Substitutions in a minibinder against an Acinetobacter DUF1311 protein

The target was a DUF1311 domain-containing protein from Acinetobacter.

Target sequence: MKKILLLVVASTFGAGAWASPYDSNSFGAMPHKDIMRINVDNCNIEANATGNKTSAEECINNQKIAFEKLLIIYNDHAITAPSWSLCVGEAKTRHSYDYVVMYACMKVVKDICKEKPDGQWENPNLCIRSMQSGAWLNNPKIYQPYKKQ

Starting binder, 92 residues: MSSFSIRSIIFFIKMFRLWLKLKGIPVSPEDEREFEEIRAEFQEMEDRGEDDEDSERFQEVLSRYNSLIRKYAYPFLFNDDDDDDDFFFRRR

All structures and effects on binding were computed, not measured.

Mutant 1 carried F11→M and R70→Y, and was computed to bind more weakly than the starting design, the initial incumbent. In the binder's third helix, R70 had formed salt bridges with target E46 and D98. Tyrosine hydrogen-bonded to target Q63 and D98 but supplied no positive charge for the acidic pair, a plausible cost. In the first helix, M11 kept contact with target M131 and exchanged Q132 for L86 and L137. The pose also shifted.

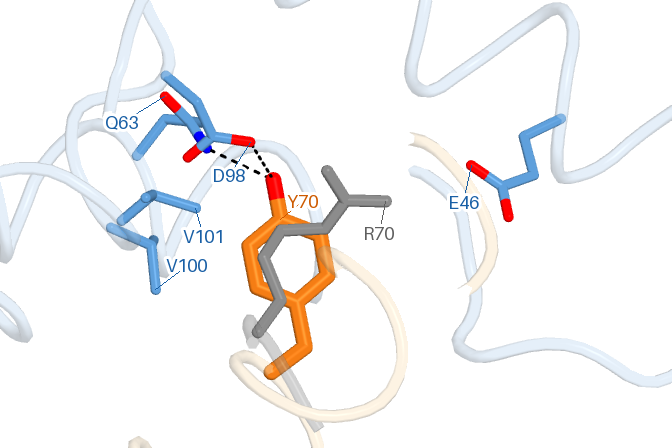
R70→Y near target E46, Q63 and D98, with the old side chain gray, the new one orange and target residues blue. In every panel, a dashed line is a polar contact in that particular model; the discussion ignores those that don't recur across predictions.

When N66→L and I69→Y were introduced in mutant 2, predicted affinity fell sharply. Both lay in the third helix, where position 66 only grazed the target before and after. I69 had rested against target V101, and tyrosine reached A104 as well. The larger ring may have displaced the helix, since the pose moved and binder S67 lost its hydrogen bond to target E46.

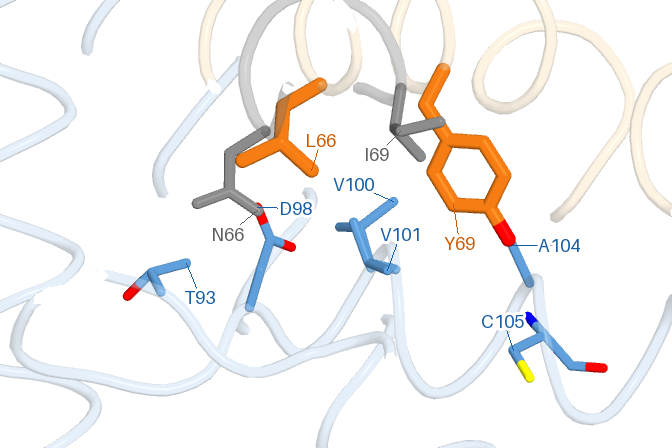
I69→Y and N66→L near target T93, V101 and A104.

With E53→N and L77→Y, mutant 3 ranked far below the incumbent in predicted binding. Binder E53, in a loop, had lain at the fringe of target K92 and R94. L77, in the third helix, had nestled among target N62, I65, A66, V100 and Y103, with a backbone hydrogen bond to K69. The mutant could not be placed reliably on the target, possibly because that pocket suited leucine better than an aromatic ring.

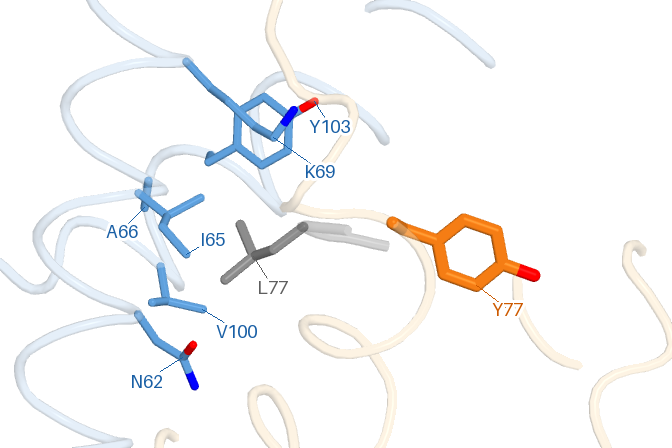
L77→Y, laid onto the earlier design's pose, among target N62, I65, A66, V100 and Y103.

For mutant 4, D54→Q with L77→W, the computed result was much weaker binding. Glutamine removed the charge behind a salt bridge from the binder's loop to target R94, and tryptophan brought a still larger ring to position 77. Again no dependable pose emerged. Crowding was a likely explanation, although the lost charge could have contributed.

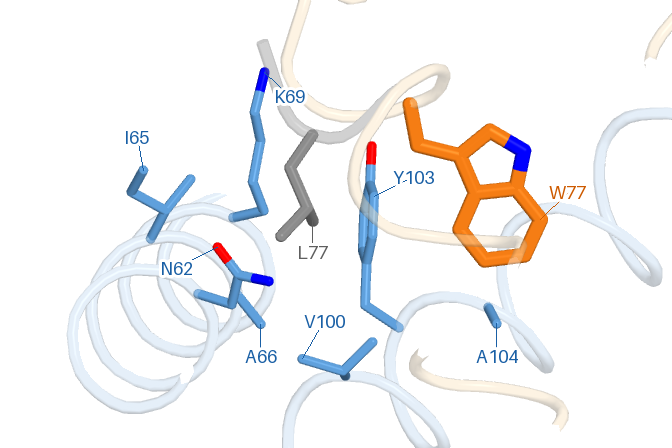
L77→W near target N62, I65, A66, V100 and Y103.

Introducing D54→E and D85→F in mutant 5 raised predicted affinity. In the binder's fourth helix, D85 had made no lasting contact, whereas phenylalanine lay against target I73, I79, M106, K107 and K110 in a shifted pose. E54 gave up the salt bridge to target R94 and only brushed it. The gain therefore probably came from covering nonpolar side chains and lysine stems, though neither substitution was tested alone. Both were carried forward in the new incumbent.

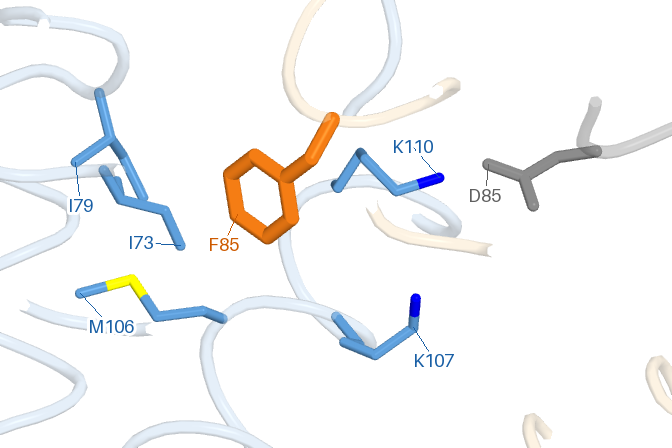
D85→F, with the old binder laid onto the new pose, near target I73, I79, M106, K107 and K110.

With S8→A and F11→S in the first helix, mutant 6 ranked about level with the incumbent in predicted binding. Alanine removed a hydrogen bond to target E90, and serine gave up the ring's packing against target M131, W136 and L137. Binder L18 gained contact with target I112, which may have compensated. The incumbent was retained.

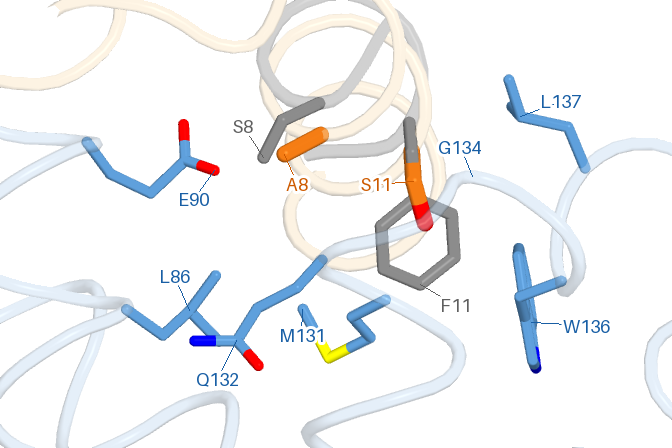
F11→S and S8→A near target E90, M131, W136 and L137.

Computation for mutant 7, F16→M with W19→D, gave weaker binding. In the first helix, W19 had covered target K107, V108 and D111 and hydrogen-bonded to D111. Aspartate lost that bond and set a negative charge beside D111, which probably repelled it. M16 also made looser contact with target V108 than phenylalanine had.

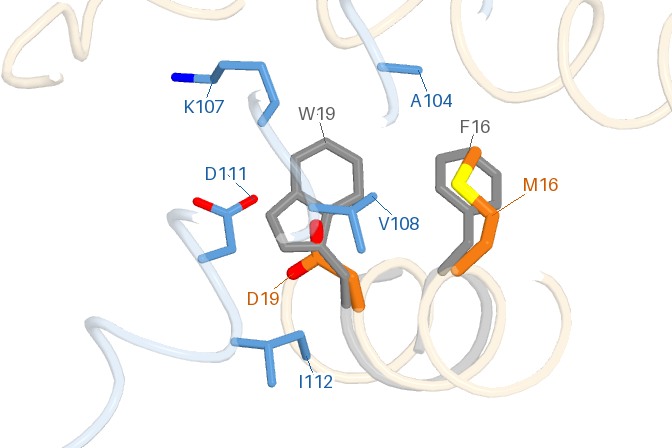
W19→D and F16→M near target K107, V108 and D111.

When I9→M and F78→L were made in mutant 8, predicted affinity held. Position 9, in the first helix, remained marginal to target E90. In the third helix, leucine only skimmed target I65, against which F78 had packed, but binder L77 picked up that contact. Neither original side chain appeared essential, and the incumbent stayed.

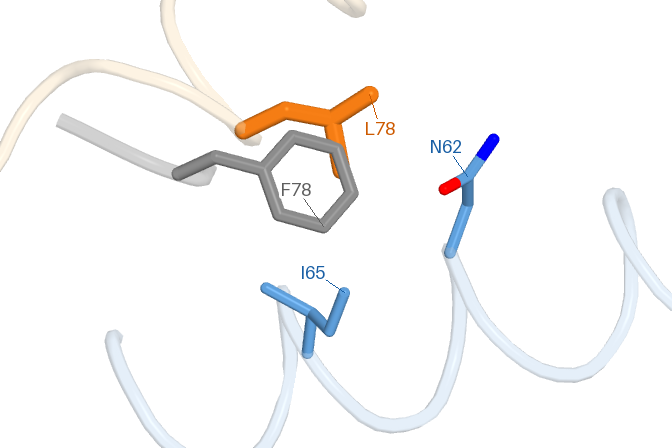
F78→L beside target N62 and I65.

With S3→T and A73→L, mutant 9 fell far behind the incumbent in predicted binding. Position 3, in the opening loop, made no steady contact in either form. In the third helix, A73 had just reached target V100 and A104, and leucine pressed against both and Y103. However, binder L62 lost contact with target T93, and binder Y65 its hydrogen bond to the backbone of target E90. The added bulk may have wedged the helix away.

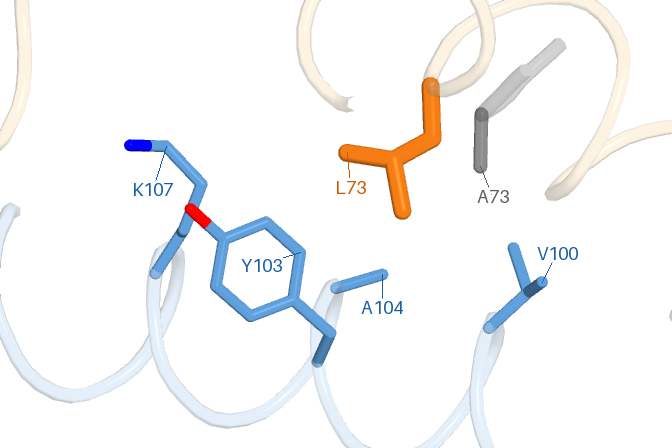
A73→L facing target V100, Y103 and A104.

Mutant 10, with S55→T and F76→Y, was computed to bind much more weakly. Loop position 55 did not engage the target before or after. F76, in the third helix, had lightly touched target K69 and Y103, and tyrosine held no steady contact. These small differences did not explain so large a loss.

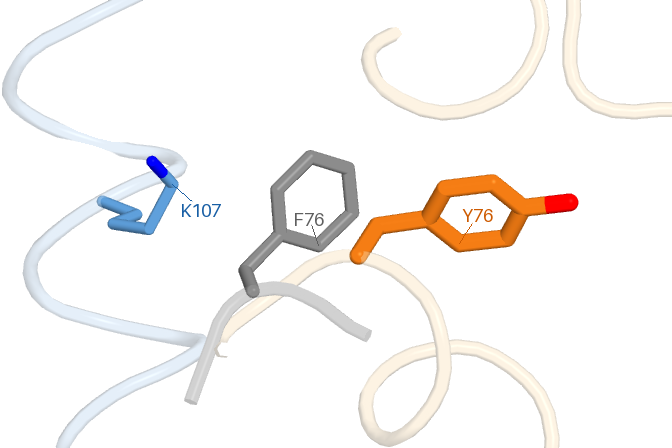
F76→Y near target K107.

After S3→E and S55→A were put into mutant 11, predicted affinity was essentially unchanged. Both loop positions stayed clear of the target, consistent with their tolerating these side chains, although a few contacts rearranged elsewhere. Neither substitution was kept.

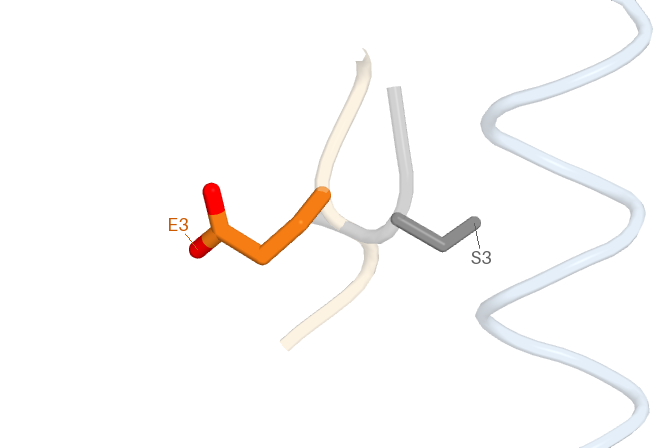
S3→E, with the old binder laid onto the new pose and no target residue close enough to draw.

With L77→Y and D84→Q, mutant 12 placed far below the incumbent in predicted binding. Position 84, in the fourth helix, only grazed target K110 in either form. Tyrosine packed against target I65, A66, K69, V100 and Y103, but leucine's contact with N62 and backbone hydrogen bond to K69 disappeared, as did binder F78's contact with target I65. Together with mutants 3 and 4, this suggested a pocket too tight for a ring.

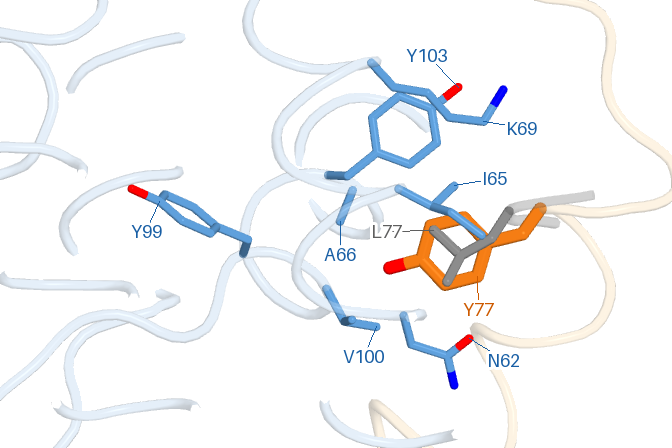
L77→Y among target N62, I65, A66, K69, V100 and Y103.

The computed effect of R70→Q and F85→L in mutant 13 was much weaker binding. Glutamine hydrogen-bonded to target D98, but the salt bridges to E46 and D98 were gone, as in mutant 1. L85 contacted only target I72, leaving the patch around I79 and K110 that phenylalanine had covered. The pose shifted, and either loss could have driven the decline.

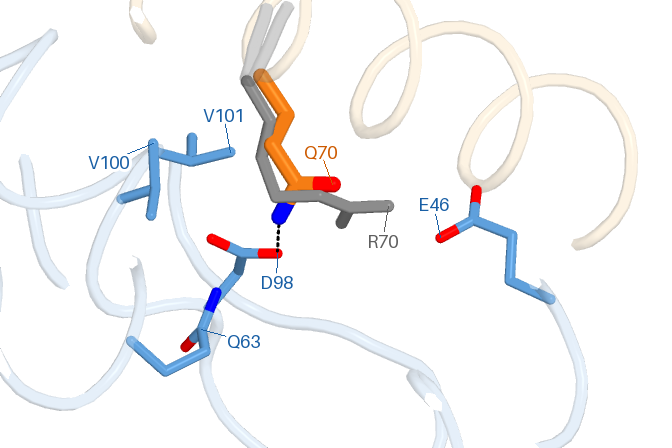
R70→Q near target E46, D98 and V100.

When F11→S and Y65→L were combined in mutant 14, predicted affinity rose. S11 replaced aromatic packing with hydrogen bonds to target W136 and the backbone of M131. Along the same helix, binder R7 gained a hydrogen bond to the backbone of target S133, K14 met target W136, and L22 met target P145. In the third helix, L65 lost tyrosine's hydrogen bond to the backbone of target E90 and made no steady contact. The smaller residues may have let the first helix settle closer, but F11→S had brought no predicted gain alongside S8→A, so it could not be credited alone. This mutant became the incumbent.

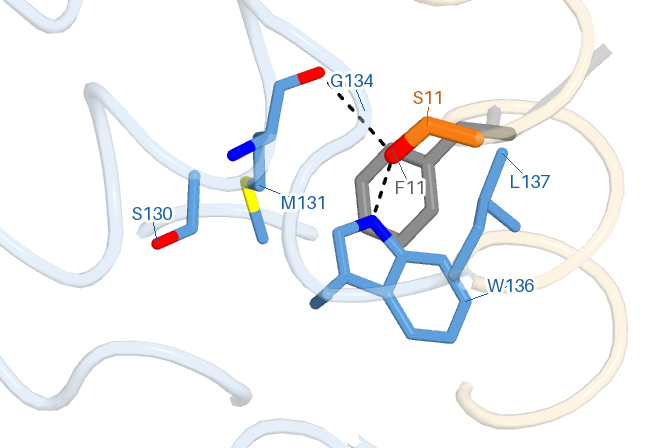
F11→S beside target M131, G134, W136 and L137.

With L77→I and F89→Y, mutant 15 ranked alongside the incumbent in predicted binding. Isoleucine kept contact with target Y103 and exchanged N62 and A66 for I65 and V100, suggesting that the pocket accepted another aliphatic residue of leucine's size. Position 89, in the binder's tail, stayed peripheral to target D76. The incumbent was retained.

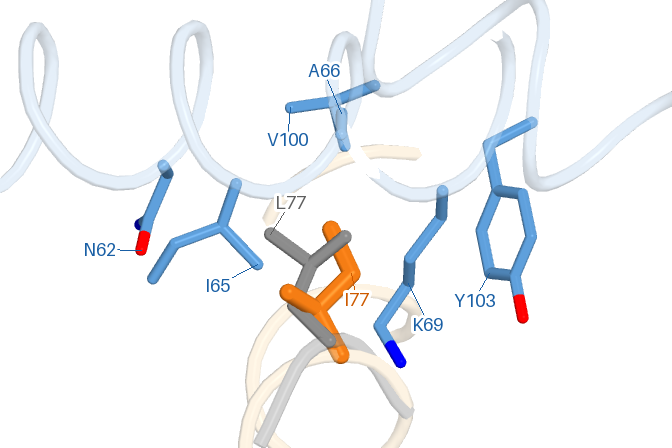
L77→I among target N62, I65, A66, V100 and Y103.

For I10→A and I69→F in mutant 16, computed binding was much weaker. Position 10, in the first helix, had no steady contact in either form. F69 hardly reached target V101, where isoleucine had packed. The pose shifted, and binder F12 and M15 lost contact with target V108 and I112, respectively. As in mutant 2, a ring at position 69 may have disturbed the seating of the helices.

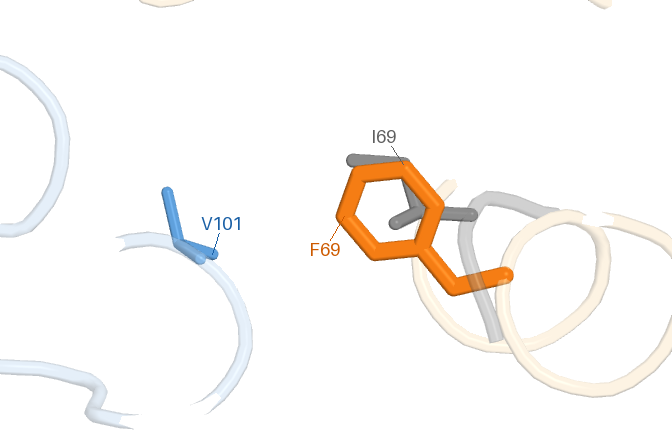
I69→F, with the old binder laid onto the new pose, beside target V101.

The best design was mutant 14, carrying F11→S, D54→E, Y65→L and D85→F. It ranked far above the starting design in predicted binding, and its interface was modelled with confidence.

Final binder: MSSFSIRSIISFIKMFRLWLKLKGIPVSPEDEREFEEIRAEFQEMEDRGEDDEESERFQEVLSRLNSLIRKYAYPFLFNDDDDDFDFFFRRR

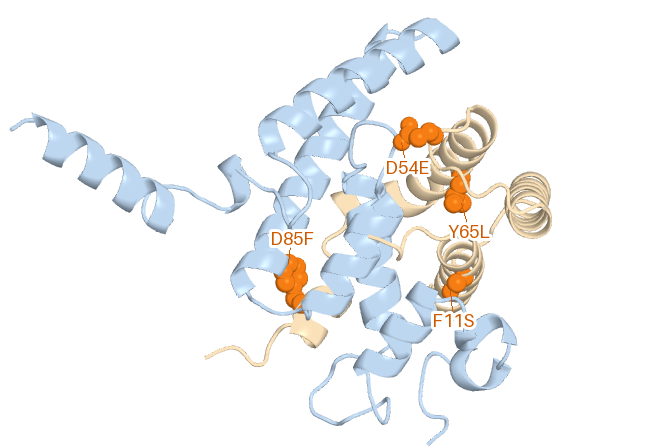
The final complex, with the target pale blue, the binder pale orange and side chains that differ from the start as orange spheres.

Overall, the predictions favored an interface carried by the binder's first and third helices and extended by aromatic residues near its C-terminus. In the first helix, binder F12, M15, F16 and W19 covered the nonpolar surface around target V108, I112 and M131, with W19 also hydrogen-bonding to target D111. A small polar residue at position 11 suited target W136 and the M131 backbone. In the third helix, the predictions favored arginine at 70 opposite target E46 and D98, isoleucine at 69 against target V101, alanine at 73, and leucine or isoleucine at 77 beside target Y103. Phenylalanine was favored at 85, although in the final model binder F88 and F87 had taken over the packing, F88 on target A78, I79 and K110 and F87 on K110. Acidic binder residues E53, E56 and D84 complemented target K92, R94, K107 and K110.

Because substitutions were made in pairs, these preferences remained inferences, strongest where they recurred. The predictions argued against aromatic rings at binder positions 69 and 77 and a neutral residue at 70, and, on thinner evidence, against added bulk at 73 and an acid at 19 beside target D111.